# Mutations in an antibody Fv directed at 60S ribosomal protein L38

The target was eukaryotic 60S ribosomal protein L38: MNSDPDLYLLKRRPNNCDSSPVATRKTQVTMPKQIHEIKDFLLTARRKDARSVKIKRSRDVVKFKVRCSKYLYTLCVFDPEKADKLKQSLPPGLSVQDL

The starting Fv, numbered sequentially along each chain, was: VH: EVQLVESGGGLVQPGGSLRLSCAASGFTFSLYRMNWVRQAPGKGLEWVGEIESKSGSSTTHYAESVKGRFTISRDDSKNSLYLQMNSLKTEDTAVYYCAREIAFSVGHYRYAKVFDPWGQGTTVTVSS VL: DIVMTQTPLSLSVTPGQPASISCKSSQSLVGSQGNTFLNWVLQKPGQSPQRLIYEASKRFSGVPDRFSGSGSGTDFTLKISRVEAEDVGVYYCMQTLGNATFGQGTKLEIK

Structure prediction before any mutation:
């Protein structure tokens, strides 16, 4: 279906947003999908196969997770005003659960 | 312009109580963790405690030296932070500052966390 | 709580000469993604504290480039390459990994 943006970057383990940060010399193995920019998250959330977004707030980070058919894509936002603006910018047809 | 202004300081006897206020403007107050920091005369800075944002359920944490005597609260509708000080001791004599805690990305997965801004402070004197 | 220890506690410097302030933490200030939660704060005489350095080595806007921070883990240094009169004040290292804590402060004076 849509091209997976992580394939051309040779995937790595997720960072502090979803899982343990293990730096190894291993070549890029398939990992859970992580997005680093708000713009790219919005593009992913606009995909036809995007079903829902979950928002999880923790002490220093707000995680946005968009469920697509194949992968769960995660963005970390550290500025709470930017997190609120992103929530308001999500496509209107998505189910949004703010945990 | 982001601004914090403390008030409510004064002279109080040991064992007494005092309530400090911190008025915030220029930012969406309810979204940010807030802190109290104090400075005894001629001494260094000492963290007093924090209160989480509204989304963090306004959870509080305190320095051991004030736990059980001090209570931090916030009223997001008034953009105000409060410090209730009970059972005051002479060692609580200090200038009290409020500070906003902010976080921002410094690239990829990394972020910085700092106090910005600081208020101008309000003086509490605990003396017989 | 993370204990922050500064040395020296007082420093008297001839104008134009360098100054160096050490800060040690009781545990690593490196977060899970390699970010370092060490800040430097300056309190000029009669003023409230103001931000100076974040992430151990990065200057806030408006901070002169004669200020440089370095270090990682538990050992940190603030250097002023050429001290000027406006640099007088008390310098605090500060960590934000856990509940915020400060070093004791280093008073910088001109002699």
């Amino acid at each position: 279906m849509n091209s997976d943006p992580d394939l051309y970057l040779l995937k790595r383990r997720p960072n502090n947003c979803d899982s343990s940060p293990v730096a190894t010399r291993k070549t890029q193995v398939t990992m859970p999908k992580q997005i680093h920019e708000i713009k790219d998250f919005l593009l992913t959330a606009r995909r036809k196969d995007a079903r829902s977004v979950k928002i999880k707030r923790s002490r220093d980070v707000v995680k946005f997770k968009v469920r697509c058919s194949k992968y769960l894509y995660t963005l970390c936002v550290f500025d709470p005003e930017k997190a609120d603006k992103l929530k308001q910018s999500l496509p209107p047809g998505l189910s949004v659960q703010d945990l | 312009e982001v601004q914090l202004v403390e008030s409510g300081g004064g002279l109080v006897q040991p064992g007494g109580s005092l309530r400090l206020s911190c008025a915030a403007s220029g930012f969406t107050f309810s979204l940010y963790r807030m802190n109290w920091v104090r400075q005894a005369p001629g001494k260094g800075l000492e963290w007093v405690g924090e209160i989480e944002s509204k989304s963090g359920s306004s959870t509080t944490h305190y320095a051991e030296s004030v736990k059980g005597r001090f209570t931090i609260s916030r009223d997001d509708s008034k953009n105000s932070l409060y410090l209730q000080m009970n059972s005051l001791k002479t060692e609580d004599t200090a200038v009290y500052y409020c500070a906003r805690e902010i976080a921002f990305s410094v690239g990829h997965y990394r972020y910085a966390k700092v106090f910005d801004p600081w208020g101008q402070g309000t003086t509490v004197t605990v003396s017989s | 709580d993370i204990v922050m220890t500064q040395t020296p506690l007082s420093l008297s410097v001839t104008p134009g000469q360098p100054a160096s302030i050490s800060c040690k933490s009781s545990q690593s200030l490196v977060g899970s993604q390699g970010n370092t939660f060490l800040n430097w704060v300056l309190q000029k005489p009669g003023q409230s504290p103001q931000r100076l350095i974040y992430e151990a080595s990065k200057r806030f806007s408006g901070v002169p480039d004669r200020f440089s921070g370095s270090g990682s883990g538990t050992d940190f240094t603030l250097k002023i390459s050429r001290v000027e009169a406006e640099d007088v004040g008390v310098y605090y290292c500060m960590q934000t990994l856990g509940n915020a804590t400060f070093g004791q402060g280093t008073k910088l004076e001109i002699k």

All structures and binding outcomes were predicted from modelled interfaces rather than measured.

## Round 1: heavy-chain Y111Q

Per the model, Y111Q probably lowered affinity sharply. In CDR-H3, Tyr111 had hydrogen-bonded to target Asp60 and packed against both Asp60 and Phe78. With glutamine the complex could not be modelled reliably, suggesting that a polar group could not replace the aromatic ring. The starting Fv remained the working design.

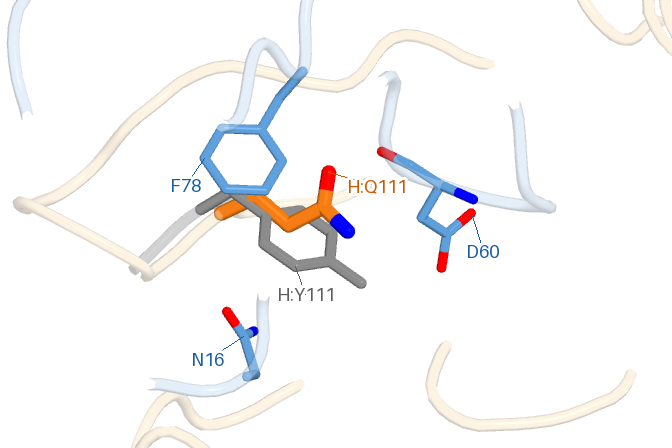
Heavy-chain Y111Q on the earlier pose, with the old side chain gray, the new one orange and target Asn16, Asp60 and Phe78 blue. Each close-up shows one of several predicted models, with close polar atoms joined by dashes; the text counts only contacts that most of the models share.

## Round 2: light-chain G98Q

If tested, G98Q would be expected to come out level with the working design. Although the pose shifted, neither residue at this CDR-L3 position held a steady target contact, and glycine was retained.

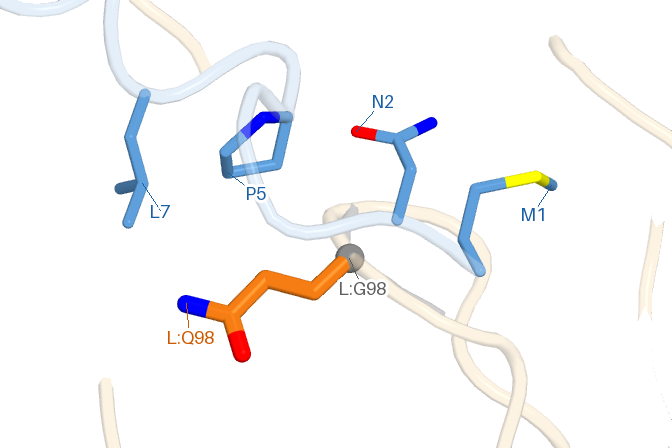
Light-chain G98Q, with the old binder laid onto the new pose, and target Met1, Asn2, Pro5 and Leu7.

## Round 3: heavy-chain F27I

Set against the working design, the F27I variant was predicted to be an equivalent binder. Phe27 in CDR-H1 had only grazed target Glu81, so little was lost when isoleucine made no lasting contact. Phenylalanine stayed.

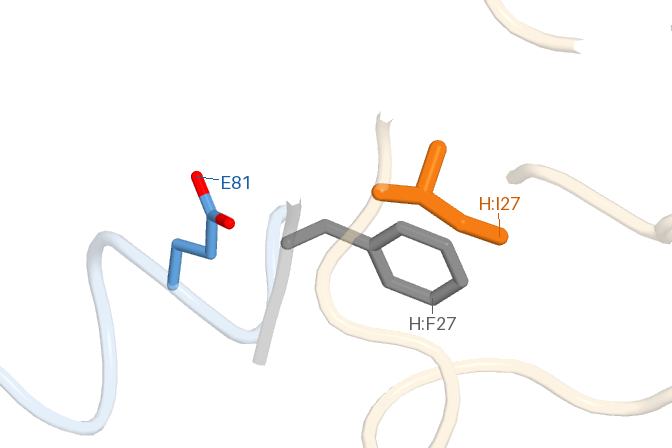
Heavy-chain F27I beside target Glu81.

## Round 4: heavy-chain Y109G

In the model, the Y109G variant seemed to bind more strongly, and it became the working design. Tyr109 in CDR-H3 had lain against target Asn15, Gln34 and His36, hydrogen-bonding to the last, whereas glycine merely brushed His36 and Phe78. The pose shifted, and light-chain Gln33 lost its hydrogen bond to the backbone of target Asn16. These losses did not explain the gain; glycine may have let the loop settle differently.

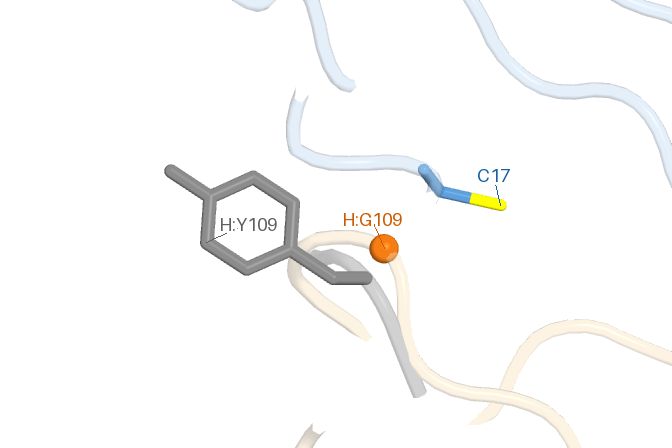
Heavy-chain Y109G near target Cys17, with the old binder laid onto the new pose.

## Round 5: heavy-chain R33S

The predicted change in binding for R33S was a large decrease. Arg33 in CDR-H1 had formed a salt bridge with target Asp60 and, despite their like charges, packed against target Arg59 and hydrogen-bonded to its backbone. Serine gave no dependable pose, probably because it lacked both reach and charge, and arginine was kept.

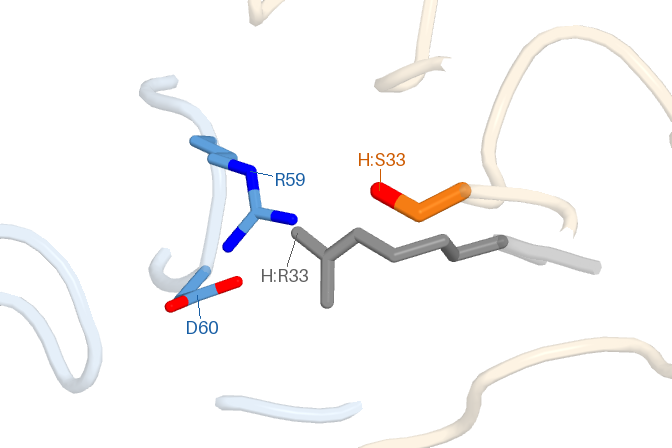
Heavy-chain R33S with target Arg59 and Asp60.

## Round 6: heavy-chain E52D

Introducing E52D increased predicted affinity, and the mutation was carried forward. Glu52 in CDR-H2 had formed a salt bridge with target Arg59, which the shorter aspartate scarcely reached. In the shifted pose, light-chain Gln33 gained packing against target Cys17, while hydrogen bonds were lost from the heavy-chain Thr28 backbone to target Glu81 and from heavy-chain Tyr32 to target Asp79. The contacts offered no clear reason for the improvement.

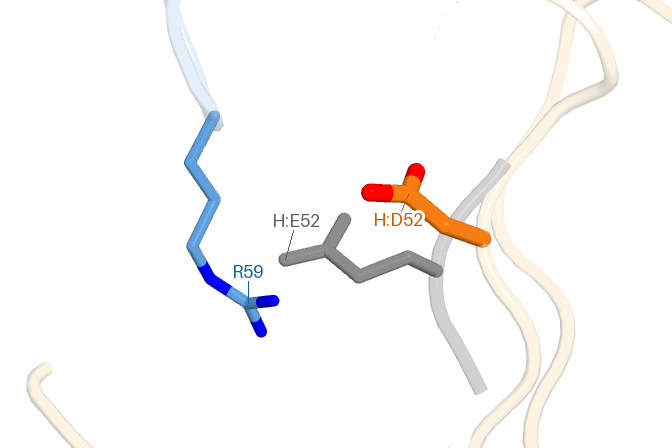
Heavy-chain E52D beside target Arg59.

## Round 7: heavy-chain A103I and K113R, light-chain Q33N

According to the model, A103I, K113R and Q33N together probably weakened binding severely. In CDR-H3, Ala103 had rested against target Phe78 and Lys113 had formed a salt bridge with target Asp60; in CDR-L1, Gln33 had hydrogen-bonded to the backbone of target Cys17. The variant could not be placed with confidence and was discarded, with no single mutation identifiable as the cause.

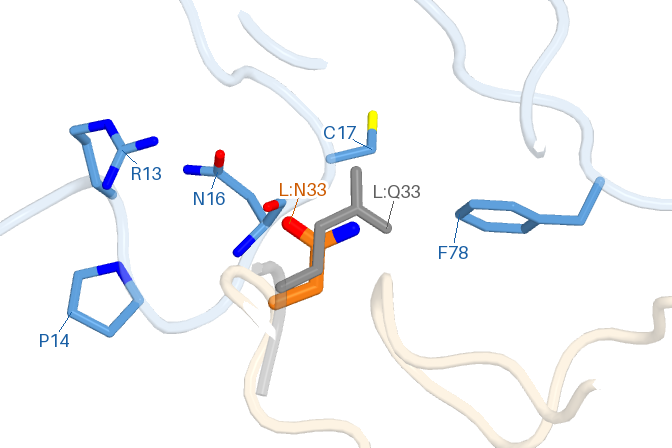
Light-chain Q33N with target Arg13, Pro14, Asn16, Cys17 and Phe78.

## Round 8: heavy-chain G56L

In a test, G56L would be expected to finish ahead of the working design. Gly56 in CDR-H2 had made no steady contact, but leucine packed against target Ser58 and Arg59, and heavy-chain Asp52 gained a salt bridge to that arginine. Leucine plausibly covered the aliphatic stem of the arginine and steadied it near the acid. The mutation was adopted.

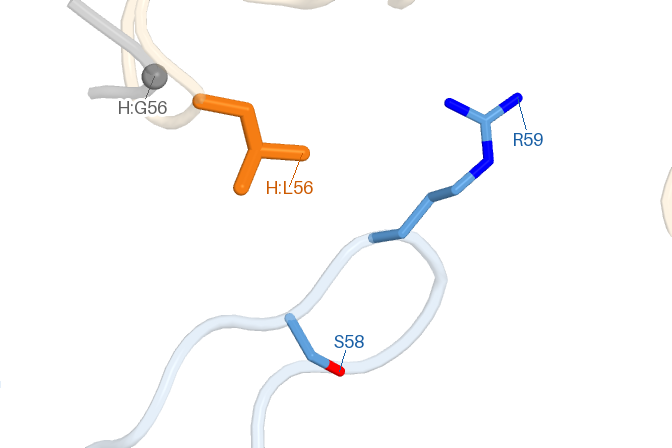
Heavy-chain G56L with target Ser58 and Arg59.

## Round 9: heavy-chain Y32H, A103I and G109Y

The variant combining Y32H, A103I and G109Y was a stronger predicted binder than the working design, and replaced it. In CDR-H1, His32 kept the tyrosine's hydrogen bond to target Glu81 but not its packing against Pro80. Ile103 reached target Asp60 as well as Phe78. The restored Tyr109 covered target Asn15, Asn16, Cys17, Gln34 and His36, where glycine had made only glancing contacts.

Nearby, heavy-chain His108 gained packing against target His36, while heavy-chain Ser105 and light-chain Gln33 lost theirs against target Phe78 and Asn16, respectively. Fuller CDR-H3 packing may have helped, although no mutation could be credited individually.

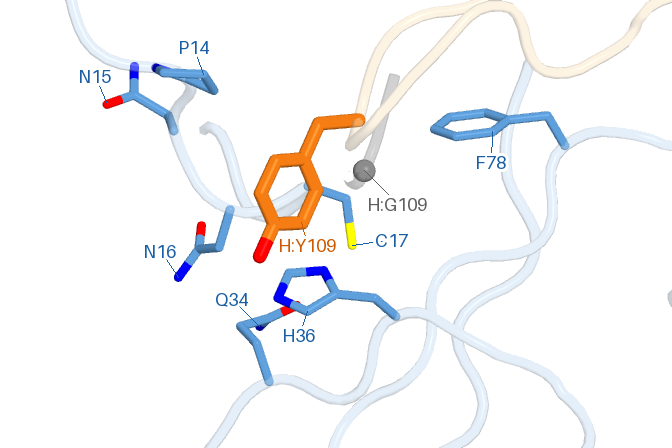
Heavy-chain G109Y among target residues including Asn15, Asn16, Cys17, Gln34 and His36.

## Round 10: heavy-chain H32N

The H32N variant appeared, as modelled, to bind less strongly than the working design. His32 had hydrogen-bonded to Glu81 in a target helix, whereas asparagine hardly touched it, presumably because it was too short. Histidine was retained.

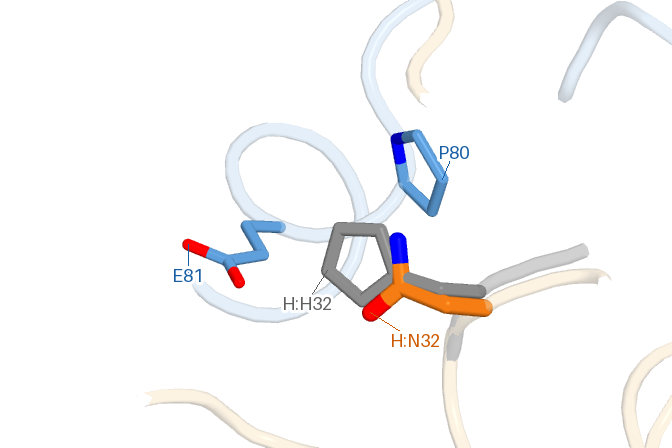
Heavy-chain H32N with target Pro80 and Glu81.

## Round 11: heavy-chain S55N

For S55N, the computed change in binding was negligible. Ser55 in CDR-H2 had skimmed target Arg57, and asparagine packed against it, but the closer contact brought no evident benefit and was not carried forward.

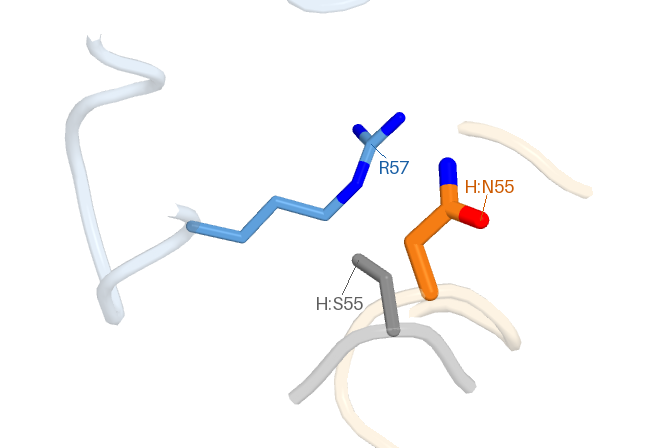
Heavy-chain S55N beside target Arg57.

## Round 12: light-chain L97F

Introducing L97F left predicted affinity essentially unchanged. Neither side chain at this CDR-L3 position engaged the target steadily, although elsewhere heavy-chain Thr28 lost a hydrogen bond to target Glu81. Leucine stayed.

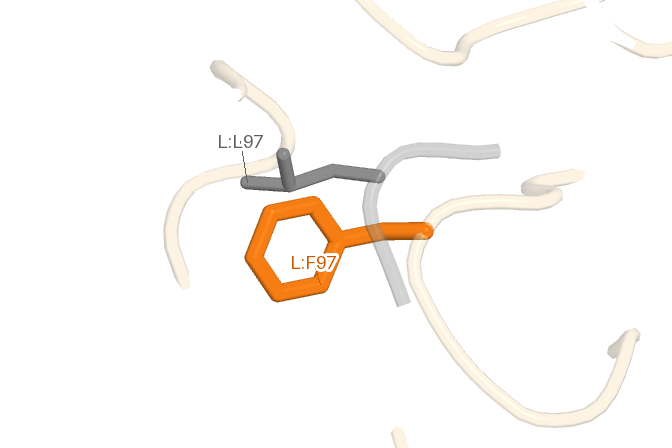
Light-chain L97F, with no target residue close enough to be drawn.

## Round 13: heavy-chain I103Y, Y109D and K113R

Per the model, combining I103Y, Y109D and K113R probably reduced affinity greatly. The mutations altered three CDR-H3 contacts at once: Ile103 with target Asp60 and Phe78, Tyr109 with the target patch around Asn15 and His36, and Lys113 with target Asp60. No reliable pose emerged, and the set was dropped. Its overlap with round 7 cast suspicion on K113R without isolating it.

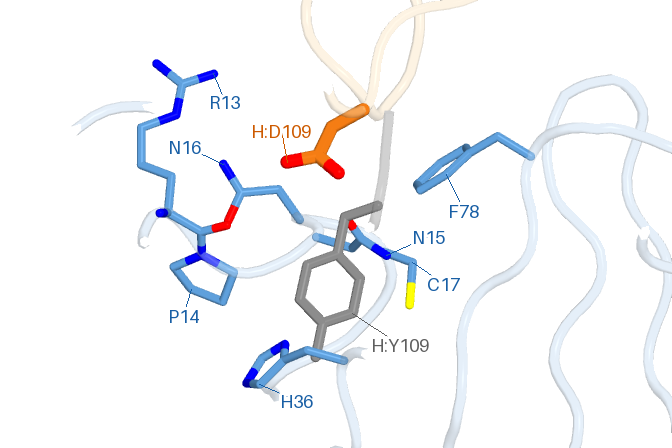
Heavy-chain Y109D among target residues including Asn15, Asn16, Cys17 and His36.

## Round 14: heavy-chain E50W, L56N and I103L

If tested, the combination of E50W, L56N and I103L would be expected to fall far behind the working design. Glu50 in CDR-H2 had formed a salt bridge with target Arg59, Leu56 had lain along target Arg57 to Arg59, and Ile103 had contacted target Asp60 and Phe78. Exchanging an acid for bulky tryptophan was a plausible cause, but the pose was uncertain and the effects inseparable. None was kept.

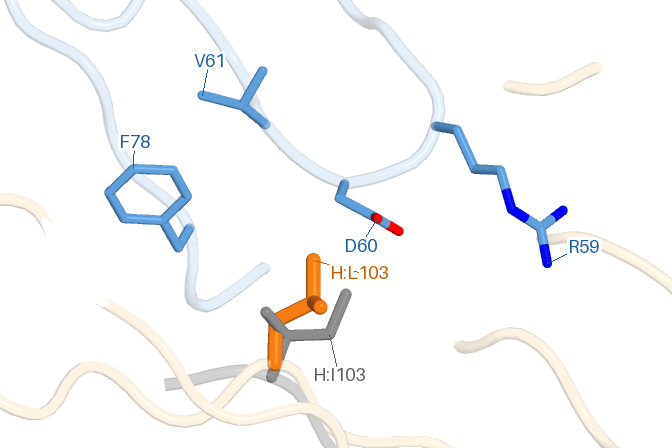
Heavy-chain I103L on the earlier pose, with target Arg59, Asp60, Val61 and Phe78.

## Round 15: heavy-chain L31K

Compared with the working design, the L31K variant was a far weaker predicted binder and was set aside. Leu31 in CDR-H1 had packed against Pro80, Glu81 and Asp84 of the target helix. Lysine gained a salt bridge to Asp84 but no longer packed against Glu81. The contacts did not fully explain so large a loss; perhaps the ion pair could not repay the cost of partly burying a charge.

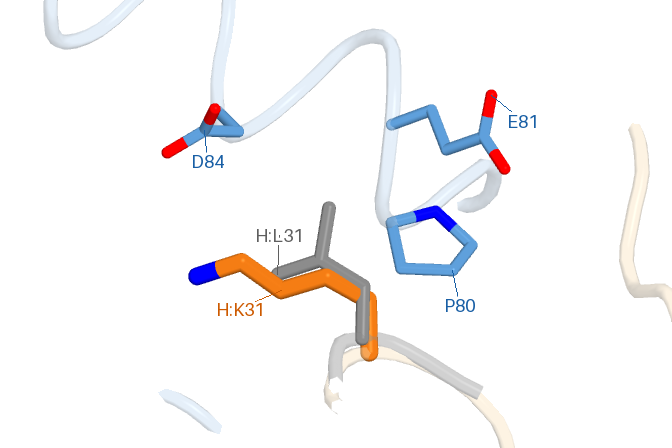
Heavy-chain L31K with target Pro80, Glu81 and Asp84.

## Round 16: heavy-chain S105E, H108P and Y109D

The variant carrying S105E, H108P and Y109D seemed in the model to bind about as strongly as the working design, which was retained. In CDR-H3, Glu105 packed against target Phe78, which serine had only grazed, while Pro108 gave up the histidine's contact with target His36. Asp109 covered less than tyrosine but hydrogen-bonded to the backbone of target Cys17. Heavy-chain Thr28 also lost its hydrogen bonds to target Glu81, so gains and losses may have cancelled.

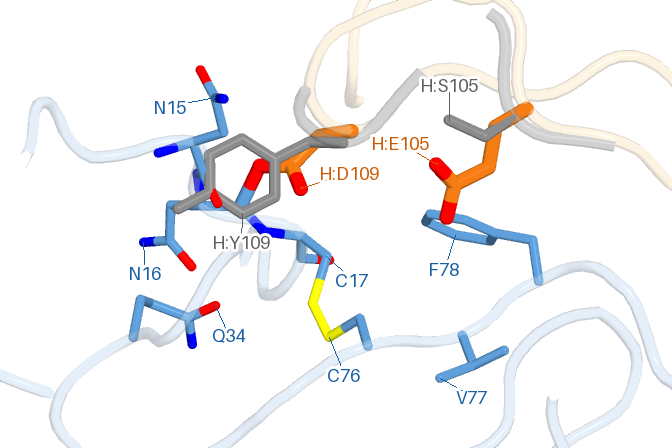
Heavy-chain Y109D and S105E with target residues including Asn15, Cys17 and Phe78.

## Round 17: heavy-chain K113R

The computed effect of K113R alone was a large decrease in binding. Lys113 had packed against target Asp60 and formed a salt bridge with it, close to target Arg59. Arginine preserved the charge yet yielded no trustworthy pose, suggesting that its broader guanidinium group fitted poorly there. The mutation was rejected, and could by itself have accounted for rounds 7 and 13.

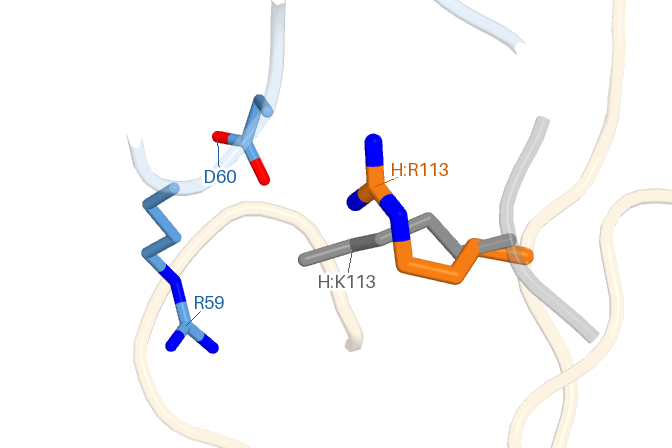
Heavy-chain K113R with target Arg59 and Asp60.

## Round 18: heavy-chain Y109D

Introducing Y109D alone left predicted affinity about the same. Aspartate kept the tyrosine's packing against target Asn16 and Cys17 and traded the remainder for hydrogen bonds to Gln34 and the Cys17 backbone. On this polar surface the exchange was apparently even, and tyrosine stayed.

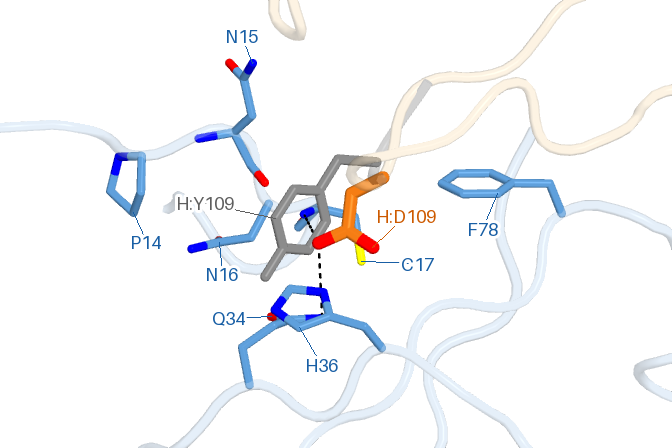
Heavy-chain Y109D with target residues including Asn16, Cys17, Gln34 and His36.

## The resulting design and the target's preferences

The best design, from round 9, carried heavy-chain Y32H, E52D, G56L and A103I, with position 109 back at tyrosine. It had a confidently modelled interface and was predicted to bind far more strongly than the starting Fv.

Its sequence was: VH: EVQLVESGGGLVQPGGSLRLSCAASGFTFSLHRMNWVRQAPGKGLEWVGEIDSKSLSSTTHYAESVKGRFTISRDDSKNSLYLQMNSLKTEDTAVYYCAREIIFSVGHYRYAKVFDPWGQGTTVTVSS VL: DIVMTQTPLSLSVTPGQPASISCKSSQSLVGSQGNTFLNWVLQKPGQSPQRLIYEASKRFSGVPDRFSGSGSGTDFTLKISRVEAEDVGVYYCMQTLGNATFGQGTKLEIK

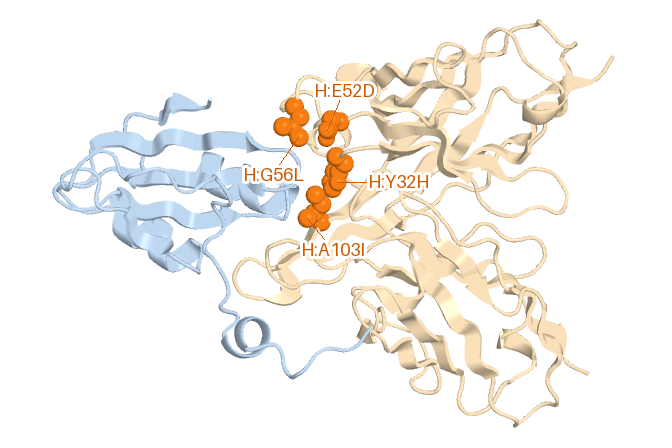
The final complex, with the target pale blue, the binder pale orange and side chains differing from the start as orange spheres.

The predictions favored a heavy-chain interface centred on target Arg59, Asp60 and Phe78. Arg59 was met by acidic heavy-chain Glu50 and Asp52 and hydrophobic Leu56. Asp60 paired with basic heavy-chain Arg33 and Lys113, while aromatic Tyr111 and branched Ile103 spanned it and Phe78. Against the target helix, the model preferred nonpolar heavy-chain Leu31 and a residue at position 32 long enough to hydrogen-bond to target Glu81.

Heavy-chain positions 27, 55 and 109 and light-chain positions 97 and 98 tolerated the mutations tried singly. The predictions argued against heavy-chain H32N and, much more strongly, against L31K, R33S, Y111Q and even the conservative K113R.